# Reading a VapC Toxin Surface, One Mutation at a Time

The target is a VapC family toxin from Nevskiaceae, the toxin half of a type II toxin-antitoxin system, and the sequence used here may be only one domain of it. The binder is an antibody Fv, with a heavy chain (HC) and a light chain (LC). No laboratory binding data went into this account: the structures and the effects of every mutation are computed predictions.

Target sequence: MSVRYLLDTHVAVWAAVGDPRLKKGTRKRLLDPANTLFLSAVSLQEIAIKFAQPNRGDPLPFSATEALRIFTEMGCAFVDIRPVHAAGVEDLPALHADPFDRLLLAQARCEGLTLLTADTKLLAYGHGVIAA

Starting binder: VH: EVKLHQSGAELVNPGASVKISCKAPGYPLDKLIIEWVKQRPGHGLEWIGEILLLLGKTNYNEKFKDKATFTADTSSNTAYMQLSSLTSDDSAVYYCAKYKLSYWGQGTTVTVSS VL: DIELTQSPSSMYASLGERVTITCKASQDVGKILNWFQQKPGKSPKTLIYHTDYLIDGVPSRFSGSGSGQDYSLIISSLEFEDMGIYYCLQSSKHPYTFGGGTKLELK

Structure prediction before any mutation:
């Protein structure tokens, strides 16, 4: 069975650096050539913001420009931010999630992608969201 | 689980160079950061640096910047560390590690003869 | 460089005992503090990642806690196989640095 995954930002970064928080089963899904991996332009923006904050713990080892190259070489397809994605955020129940995560979920639903996340607040949305 | 396999022990002359290999069969190294660590009795453990294999981007501990050079061959899933201008202070066990220092190779003993 | 000070440097403990090993950092490491075990003649084995994340396959008797500059590794009930040297490692800032180790031996 092939699956079209949209990676949340943390999962994407963990995969790129081999973070041990990425579960073994999830690594297998990401390496399976039957599955298609997607990364949102929103995640690149989030990486750019975090990279500019060097005093945060757990520093990112790459910039957003470097991330674009990394995820291209990992075989990820990119999802642009479209007006229907941004508008689609209003259809999400008022669960407490940050704006980046809400937009990712809206994109996944609009594009028929399965959102792969370790965030329990995103998992609470249920439909189209799978634990990483 | 993918295991890291390092090249065997080296006995070398002062002033020479040595190249240590670190191979991860069955898992693409090009999707990992490989860390390198030195262990010497009486001096504890020292982080030498790391390489992000997809980009060839390196970060060296300043102490080892002129001593160690990291490379990789992704077609063979092998990372390398070359140590140059060897002295007796370089005699140690050297480790590679993946998954942010959570899985370690078996170590490579380097002995610099006098 | 961030210095990590482990306490104690060595200790003896009995099977079934609760063991606590501490690691104090010279500055705040934001919970980016790891623990590993090394047995004689063996490579290190990581137990805890980022303060309290237990690495897959590590027994549940191991746990970690802490924040800021002060961190602890806890073994809830010591087993024979837990003998060895324990190290903390900060990976919050380059260069990454290690504690001096704690040697754990059976009484």

Residues are numbered sequentially along each chain, so antibody positions may differ from the usual schemes.

In the starting model, the heavy chain covered the helical part of the site. HC Leu54 and Leu55 lay against a target helix carrying Glu66, Ile70 and Glu73, while HC Lys57 paired with Glu66 and hydrogen-bonded to the backbone of Pro61. HC Tyr27 and Tyr99 reached towards Leu31, Gly18 and Arg27. The light chain held the neighbouring loops: LC Tyr49, Tyr53 and Ile55 gathered around Asp19, Pro20 and Arg21, and LC Ile32 met Gly57 and Asp58.

Each round changed one or more residues in the best design so far, called the parent sequence here. A variant replaced the parent only if it was predicted to bind better.

## The heavy-chain loops: CDR-H2 and CDR-H3

Round 1 tested HC L55Y, in CDR-H2. In the parent sequence, Leu55 packed against target residues Glu66, Arg69 and Ile70. In silico, L55Y should lower affinity for the target, and by a wide margin, so the parent sequence stayed as it was. The model found no placement for Tyr55 that it could trust. A likely reason is size: tyrosine is bulkier than leucine and carries a polar hydroxyl into a spot that had held a compact, greasy side chain.

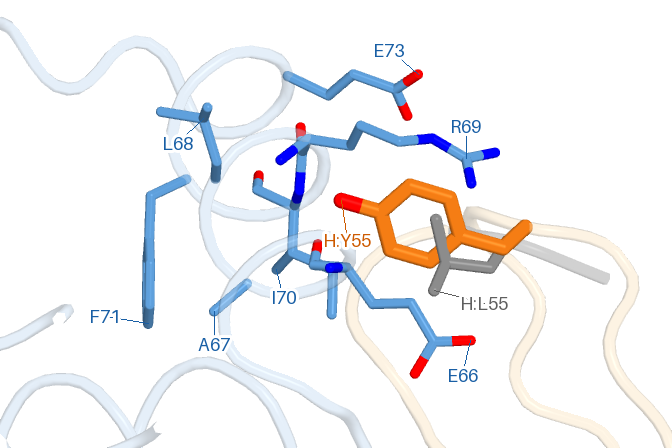
HC L55Y laid onto the parent pose, with Leu55 in gray, Tyr55 in orange and target residues Glu66, Ala67, Leu68, Arg69, Ile70, Phe71 and Glu73 in blue. Only one of the repeated predictions is pictured each time, with dashes for its possible hydrogen bonds; some don't hold up in repeat predictions, and the text doesn't count them.

Round 2 moved to CDR-H3 with HC K100Y. Lys100 rested against the target's Pro20. When introduced into the binder, K100Y was predicted to impair binding severely, and the parent sequence was kept. Tyr100 had no dependable position in the model. The contacts don't explain this result, since tyrosine can often pack well against proline. The mutation did remove a positive charge, which may have mattered.

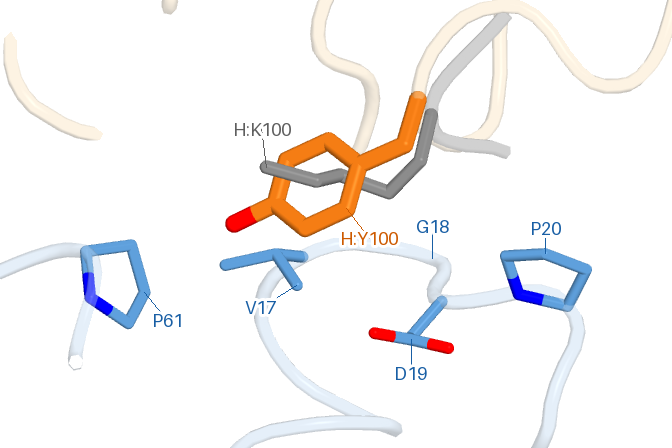
HC K100Y, with target residues Val17, Gly18, Asp19, Pro20 and Pro61.

## The light-chain side: Tyr49 and its neighbours

Round 3 introduced LC Y49Q. Tyr49 is a framework residue, yet it touched the target directly, hydrogen-bonding to Asp19 and packing against Asp19, Pro20 and Arg21. As a result of Y49Q, much of the predicted affinity toward the target was lost, and the parent sequence carried on. The model could not place Gln49 with confidence. Glutamine is polar and can still hydrogen-bond, but it has no aromatic ring to lay against Pro20 and Arg21, which probably accounts for part of the loss.

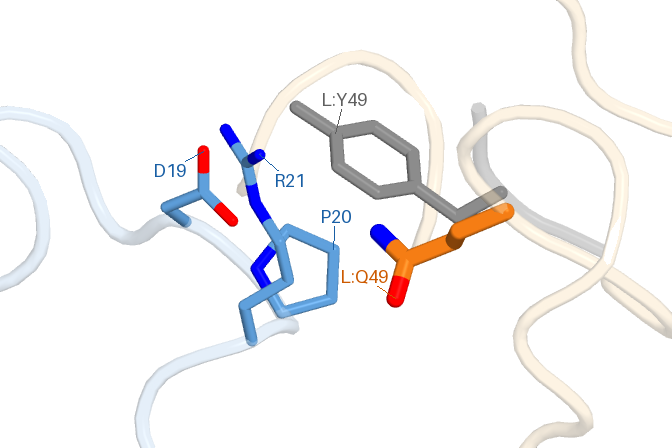
LC Y49Q laid onto the parent pose, with target residues Asp19, Pro20 and Arg21.

Round 4 combined four mutations: HC K31T and K100P with LC I55M and S92R. In the parent sequence, HC Lys31 packed on Met74, while HC Lys100 and LC Ile55 both packed on Pro20. LC Ser92, in CDR-L3, made only glancing contact with Gly57 and Pro59. Think of this set as a predicted downgrade to binding, though a less drastic one than in the earlier rounds. The parent sequence was retained.

The binder shifted on the target. HC Thr31 and Pro100 had no lasting contact, whereas LC Met55 stayed on Pro20 and LC Arg92 hydrogen-bonded to the backbone of Arg56 and packed on Pro59. Elsewhere, HC Asp30 formed a salt bridge with Arg27, but HC Ile33 lost Val17 and Pro61, and HC Lys57 lost its hydrogen bond to Pro61. The new light-chain contacts apparently didn't make up for those losses, but the round can't say which mutation was to blame.

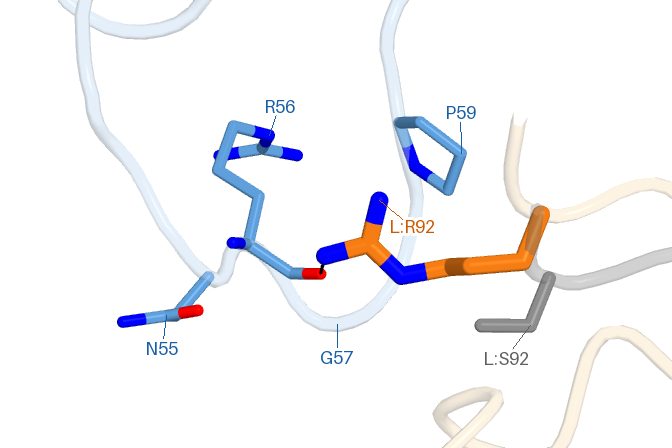
LC S92R, with target residues Asn55, Arg56, Gly57 and Pro59.

Round 5 returned to the framework tyrosine with LC Y49N, replacing the same contacts with Asp19, Pro20 and Arg21. The predicted grip of the Y49N variant on the target loosened greatly, leaving the parent sequence unchanged. Asn49 could not be placed reliably. Asparagine is polar, shorter than tyrosine and, like glutamine, has no ring, so the loss of the aromatic surface is again a reasonable inference.

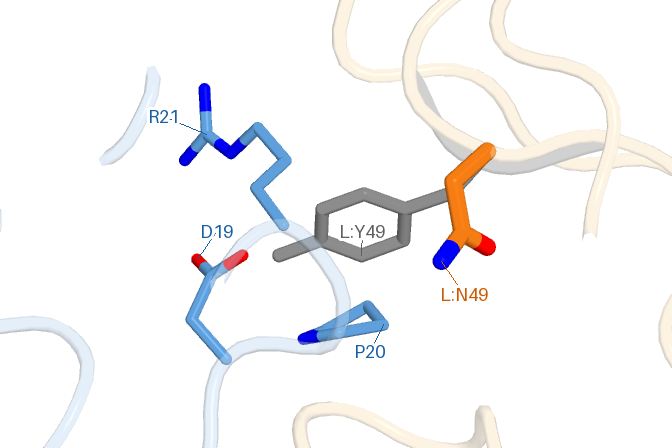
LC Y49N laid onto the parent pose, with target residues Asp19, Pro20 and Arg21.

Round 6 joined HC K57S to LC I32K, Y49R and D56Y. HC Lys57 had its salt bridge with Glu66 and its hydrogen bond to the Pro61 backbone, LC Ile32 packed on Gly57 and Asp58, and LC Tyr49 held its usual place. LC Asp56 had no steady contact. If these four mutations are made, binding to the target is likely to be much poorer, according to the model. The parent sequence remained in place.

None of the four new side chains had a trustworthy position. Ser57 carries no charge with which to answer Glu66, and Arg49 lacks a ring, so either could have contributed. The set doesn't separate them.

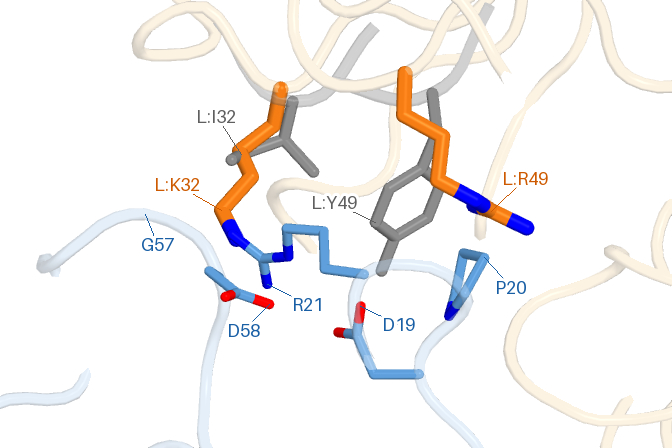
LC I32K and Y49R laid onto the parent pose, with target residues Asp19, Pro20, Arg21, Gly57 and Asp58.

## CDR-H3 and CDR-H1 over the first helices

Round 7 tested HC Y99R. Tyr99, in CDR-H3, packed on the target's Gly18 and Arg27. In silico, Y99R should lower affinity for the target substantially, so the parent sequence was not replaced. Arg99 had no confident placement. The swap removed an aromatic ring and put a positive charge near Arg27, a poor combination on simple charge grounds.

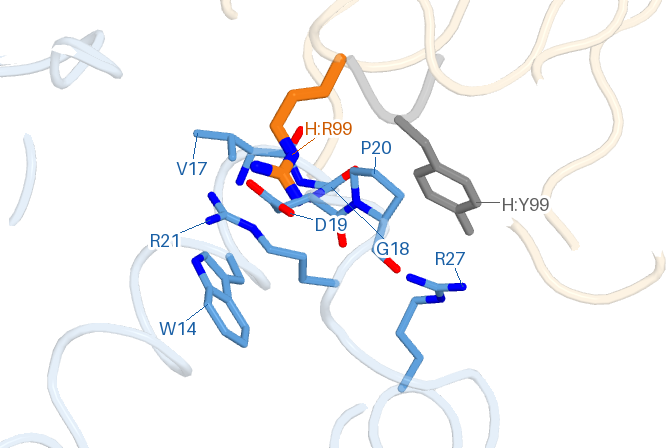
HC Y99R laid onto the parent pose, with target residues Trp14, Val17, Gly18, Asp19, Pro20, Arg21 and Arg27.

Round 8 tested HC L29F, in CDR-H1. Leu29 had no steady contact with the target. When introduced into this binder, L29F was predicted to improve binding, and the variant became the new parent sequence.

Phe29 packed against Ala15, Leu31 and Met74. HC Leu32 now met Ala16, and LC Tyr53 both packed on Pro20 and hydrogen-bonded to its backbone. In exchange, HC Tyr99 let go of Arg27 and HC Lys100 of Pro20. The likely benefit is that phenylalanine offers a larger nonpolar surface to a nonpolar patch of the target.

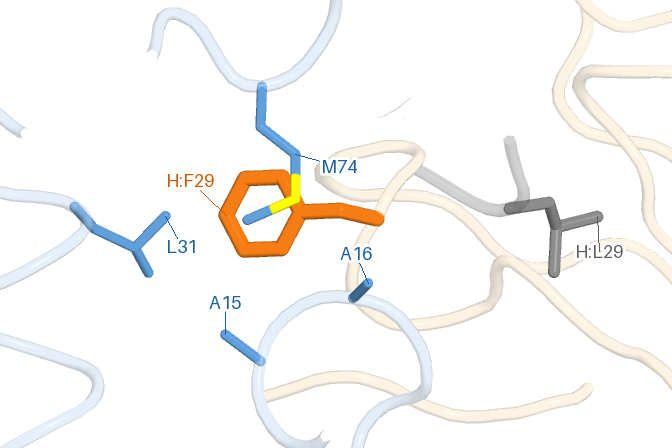
HC L29F, with the old binder laid onto the new pose, and target residues Ala15, Ala16, Leu31 and Met74.

## Charge in CDR-H2, shape in CDR-L1

Round 9 combined HC K57R with LC V29I, G30Y and I32A. In the new parent sequence, HC Lys57 packed on Glu66 and paired with its charge, and LC Ile32 packed on Asp58. LC Val29 and Gly30 had no steady contact. As a result of the four mutations, predicted affinity toward the target was gained, and all four were carried forward.

HC Arg57 kept the salt bridge with Glu66 and hydrogen-bonded to the backbone of Pro61. LC Tyr30 packed on Arg56 and Gly57, LC Ala32 gave up the Asp58 contact, and LC Ile29 stayed clear of the target. The added contacts of Arg57 and Tyr30 may have outweighed what was lost at position 32, but no single mutation can claim the gain.

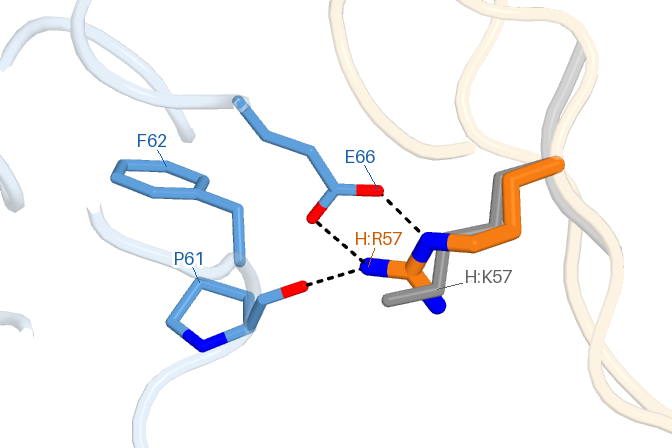
HC K57R, with target residues Pro61, Phe62 and Glu66.

Round 10 brought together HC F29I and S102Q with LC D56I and S92H. HC Phe29 packed on Ala15, Leu30, Leu31 and Met74, and HC Ser102 on Pro20. LC Asp56 lay against Lys24, and LC Ser92 hydrogen-bonded to the backbone of Gly57. Think of this combination as a steep predicted downgrade to binding. The parent sequence held.

The model was unsure where any of the four replacements belonged. Isoleucine is smaller than phenylalanine and has no ring, and Ile56 removes a negative charge beside Lys24. Either change could have hurt, but they were not tested apart.

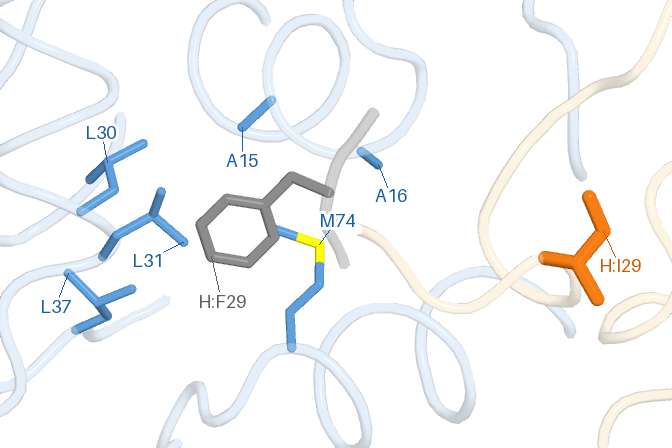
HC F29I laid onto the parent pose, with target residues Ala15, Ala16, Leu30, Leu31, Leu37 and Met74.

## CDR-L3, and CDR-H2 again

Round 11 tested LC S91Y. Ser91, in CDR-L3, only grazed Asp58. The predicted grip of the S91Y variant on the target loosened, and the parent sequence was kept.

Tyr91 did little more than brush Gly57, Asp58 and Pro59. HC Asp30 gained a salt bridge with Arg27 and HC Leu52 packed on Phe62, but HC Lys100 ended up close to Arg21, which carries the same charge. That repulsion may be part of the cost.

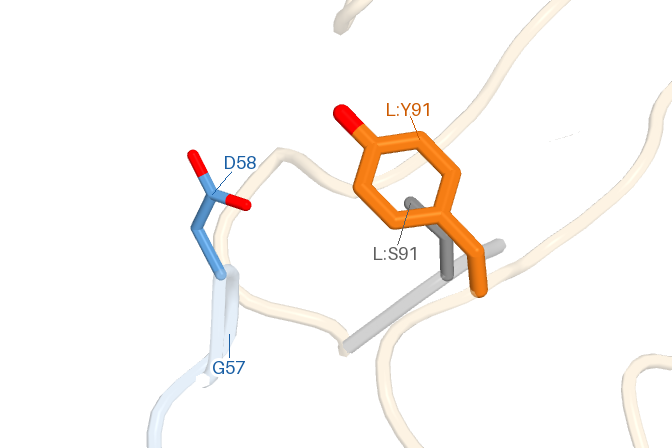
LC S91Y, with target residues Gly57 and Asp58.

Round 12 paired HC R57K and S102G with LC Y30G and A32E. HC Arg57 had its salt bridge with Glu66 and its hydrogen bond to the Pro61 backbone, HC Ser102 packed on Pro20, and LC Tyr30 packed on Arg56 and Gly57. LC Ala32 had no steady contact. If these mutations are made, binding to the target is likely to be far poorer, so the parent sequence stood.

No replacement had a dependable position. HC Lys57 and LC Gly30 had both featured in an earlier parent sequence, which hints that S102G or A32E did more of the damage, but the round doesn't prove it.

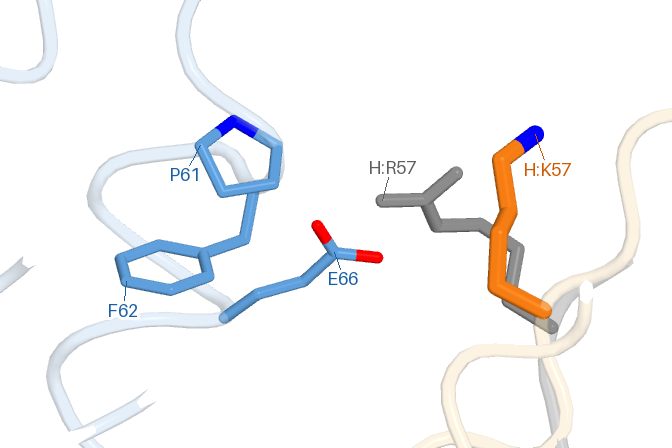
HC R57K laid onto the parent pose, with target residues Pro61, Phe62 and Glu66.

## Heavy-chain positions 55, 99 and 28

Round 13 tested HC L55D. Leu55 packed on Glu66 and Arg69. In silico, L55D should lower affinity for the target, and the parent sequence was left alone.

Asp55 formed a salt bridge with Arg69 but also sat near Glu66, which shares its negative charge. HC Asp30 gained a salt bridge with Arg27, while HC Leu32 lost Phe62 and HC Leu54 lost Glu73. The repulsion from Glu66, together with the loss of a greasy side chain, probably outweighed the new pairings.

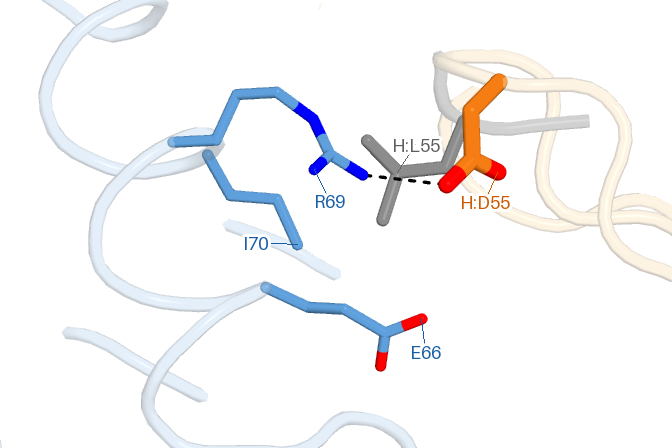
HC L55D, with target residues Glu66, Arg69 and Ile70.

Round 14 tested HC Y99L. Tyr99 now packed on Val17 and Pro61. When introduced into this binder, Y99L was predicted to impair binding badly, and the parent sequence was unchanged. Leu99 merely skimmed Gly18, and although HC Ile33 picked up Val17, that was evidently not enough. Leucine is nonpolar but smaller than tyrosine and has no ring, which suggests that greasiness alone doesn't suffice here.

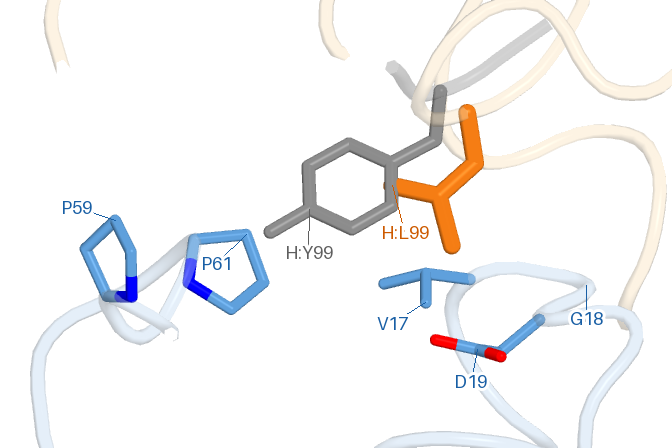
HC Y99L, with target residues Val17, Gly18, Asp19, Pro59 and Pro61.

Round 15 tested HC P28I, in CDR-H1. Pro28 made only slight contact with Leu31. As a result of P28I, predicted affinity toward the target was gained, and the variant became the parent sequence.

Ile28 itself had no steady contact. Around it, HC Phe29 packed on Glu73 but released Ala15 and Leu31, HC Asp30 formed a salt bridge with Arg27, and HC Leu52 took up Phe62 as HC Leu32 left it. Any benefit therefore seems indirect, and the contacts don't fully explain it: the Asp30 salt bridge also appeared in variants predicted to bind worse.

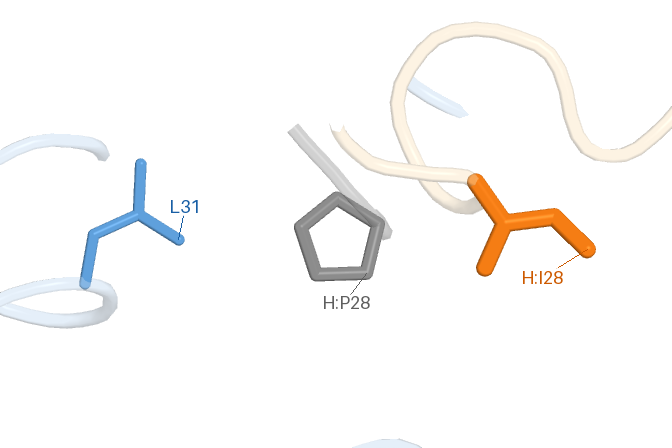
HC P28I, with target residue Leu31.

## The design that came out on top

The best design carried HC P28I, L29F and K57R with LC V29I, G30Y and I32A. It was predicted to bind far better than the starting design, with a confidently modelled interface.

Final binder: VH: EVKLHQSGAELVNPGASVKISCKAPGYIFDKLIIEWVKQRPGHGLEWIGEILLLLGRTNYNEKFKDKATFTADTSSNTAYMQLSSLTSDDSAVYYCAKYKLSYWGQGTTVTVSS VL: DIELTQSPSSMYASLGERVTITCKASQDIYKALNWFQQKPGKSPKTLIYHTDYLIDGVPSRFSGSGSGQDYSLIISSLEFEDMGIYYCLQSSKHPYTFGGGTKLELK

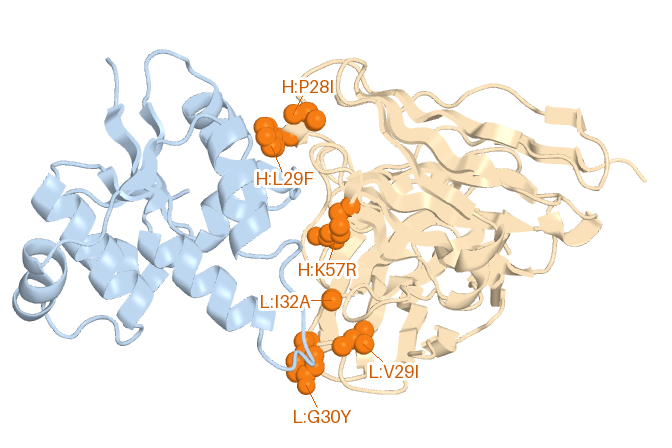
The whole final complex, with the target in pale blue, the binder in pale orange and the side chains that differ from the start shown as orange spheres.

## What this target wants from a binder

The predictions favor a nonpolar heavy-chain surface over the target's helices. At HC 29, phenylalanine was preferred to leucine, and in the final model it packed on Ala16, Ile70, Glu73 and Met74. At HC 55, leucine was preferred to both tyrosine and aspartate, so added bulk and negative charge are best avoided beside Glu66.

HC 57 seems to want a positive charge facing Glu66. Arginine arrived in a successful group, but its edge over lysine was never isolated. HC 99 favors tyrosine, as both arginine and leucine cost a great deal. HC 100 favors lysine over tyrosine, and in the final model Lys100 formed a salt bridge with Asp58.

On the light chain, Tyr49 looks like the anchor for Asp19, Pro20 and Arg21. Glutamine and asparagine each failed there alone, and arginine failed as part of a group. LC 91 favors a small serine over tyrosine. Tyrosine at LC 30 and alanine at LC 32 came with a predicted gain, though their separate effects remain unknown.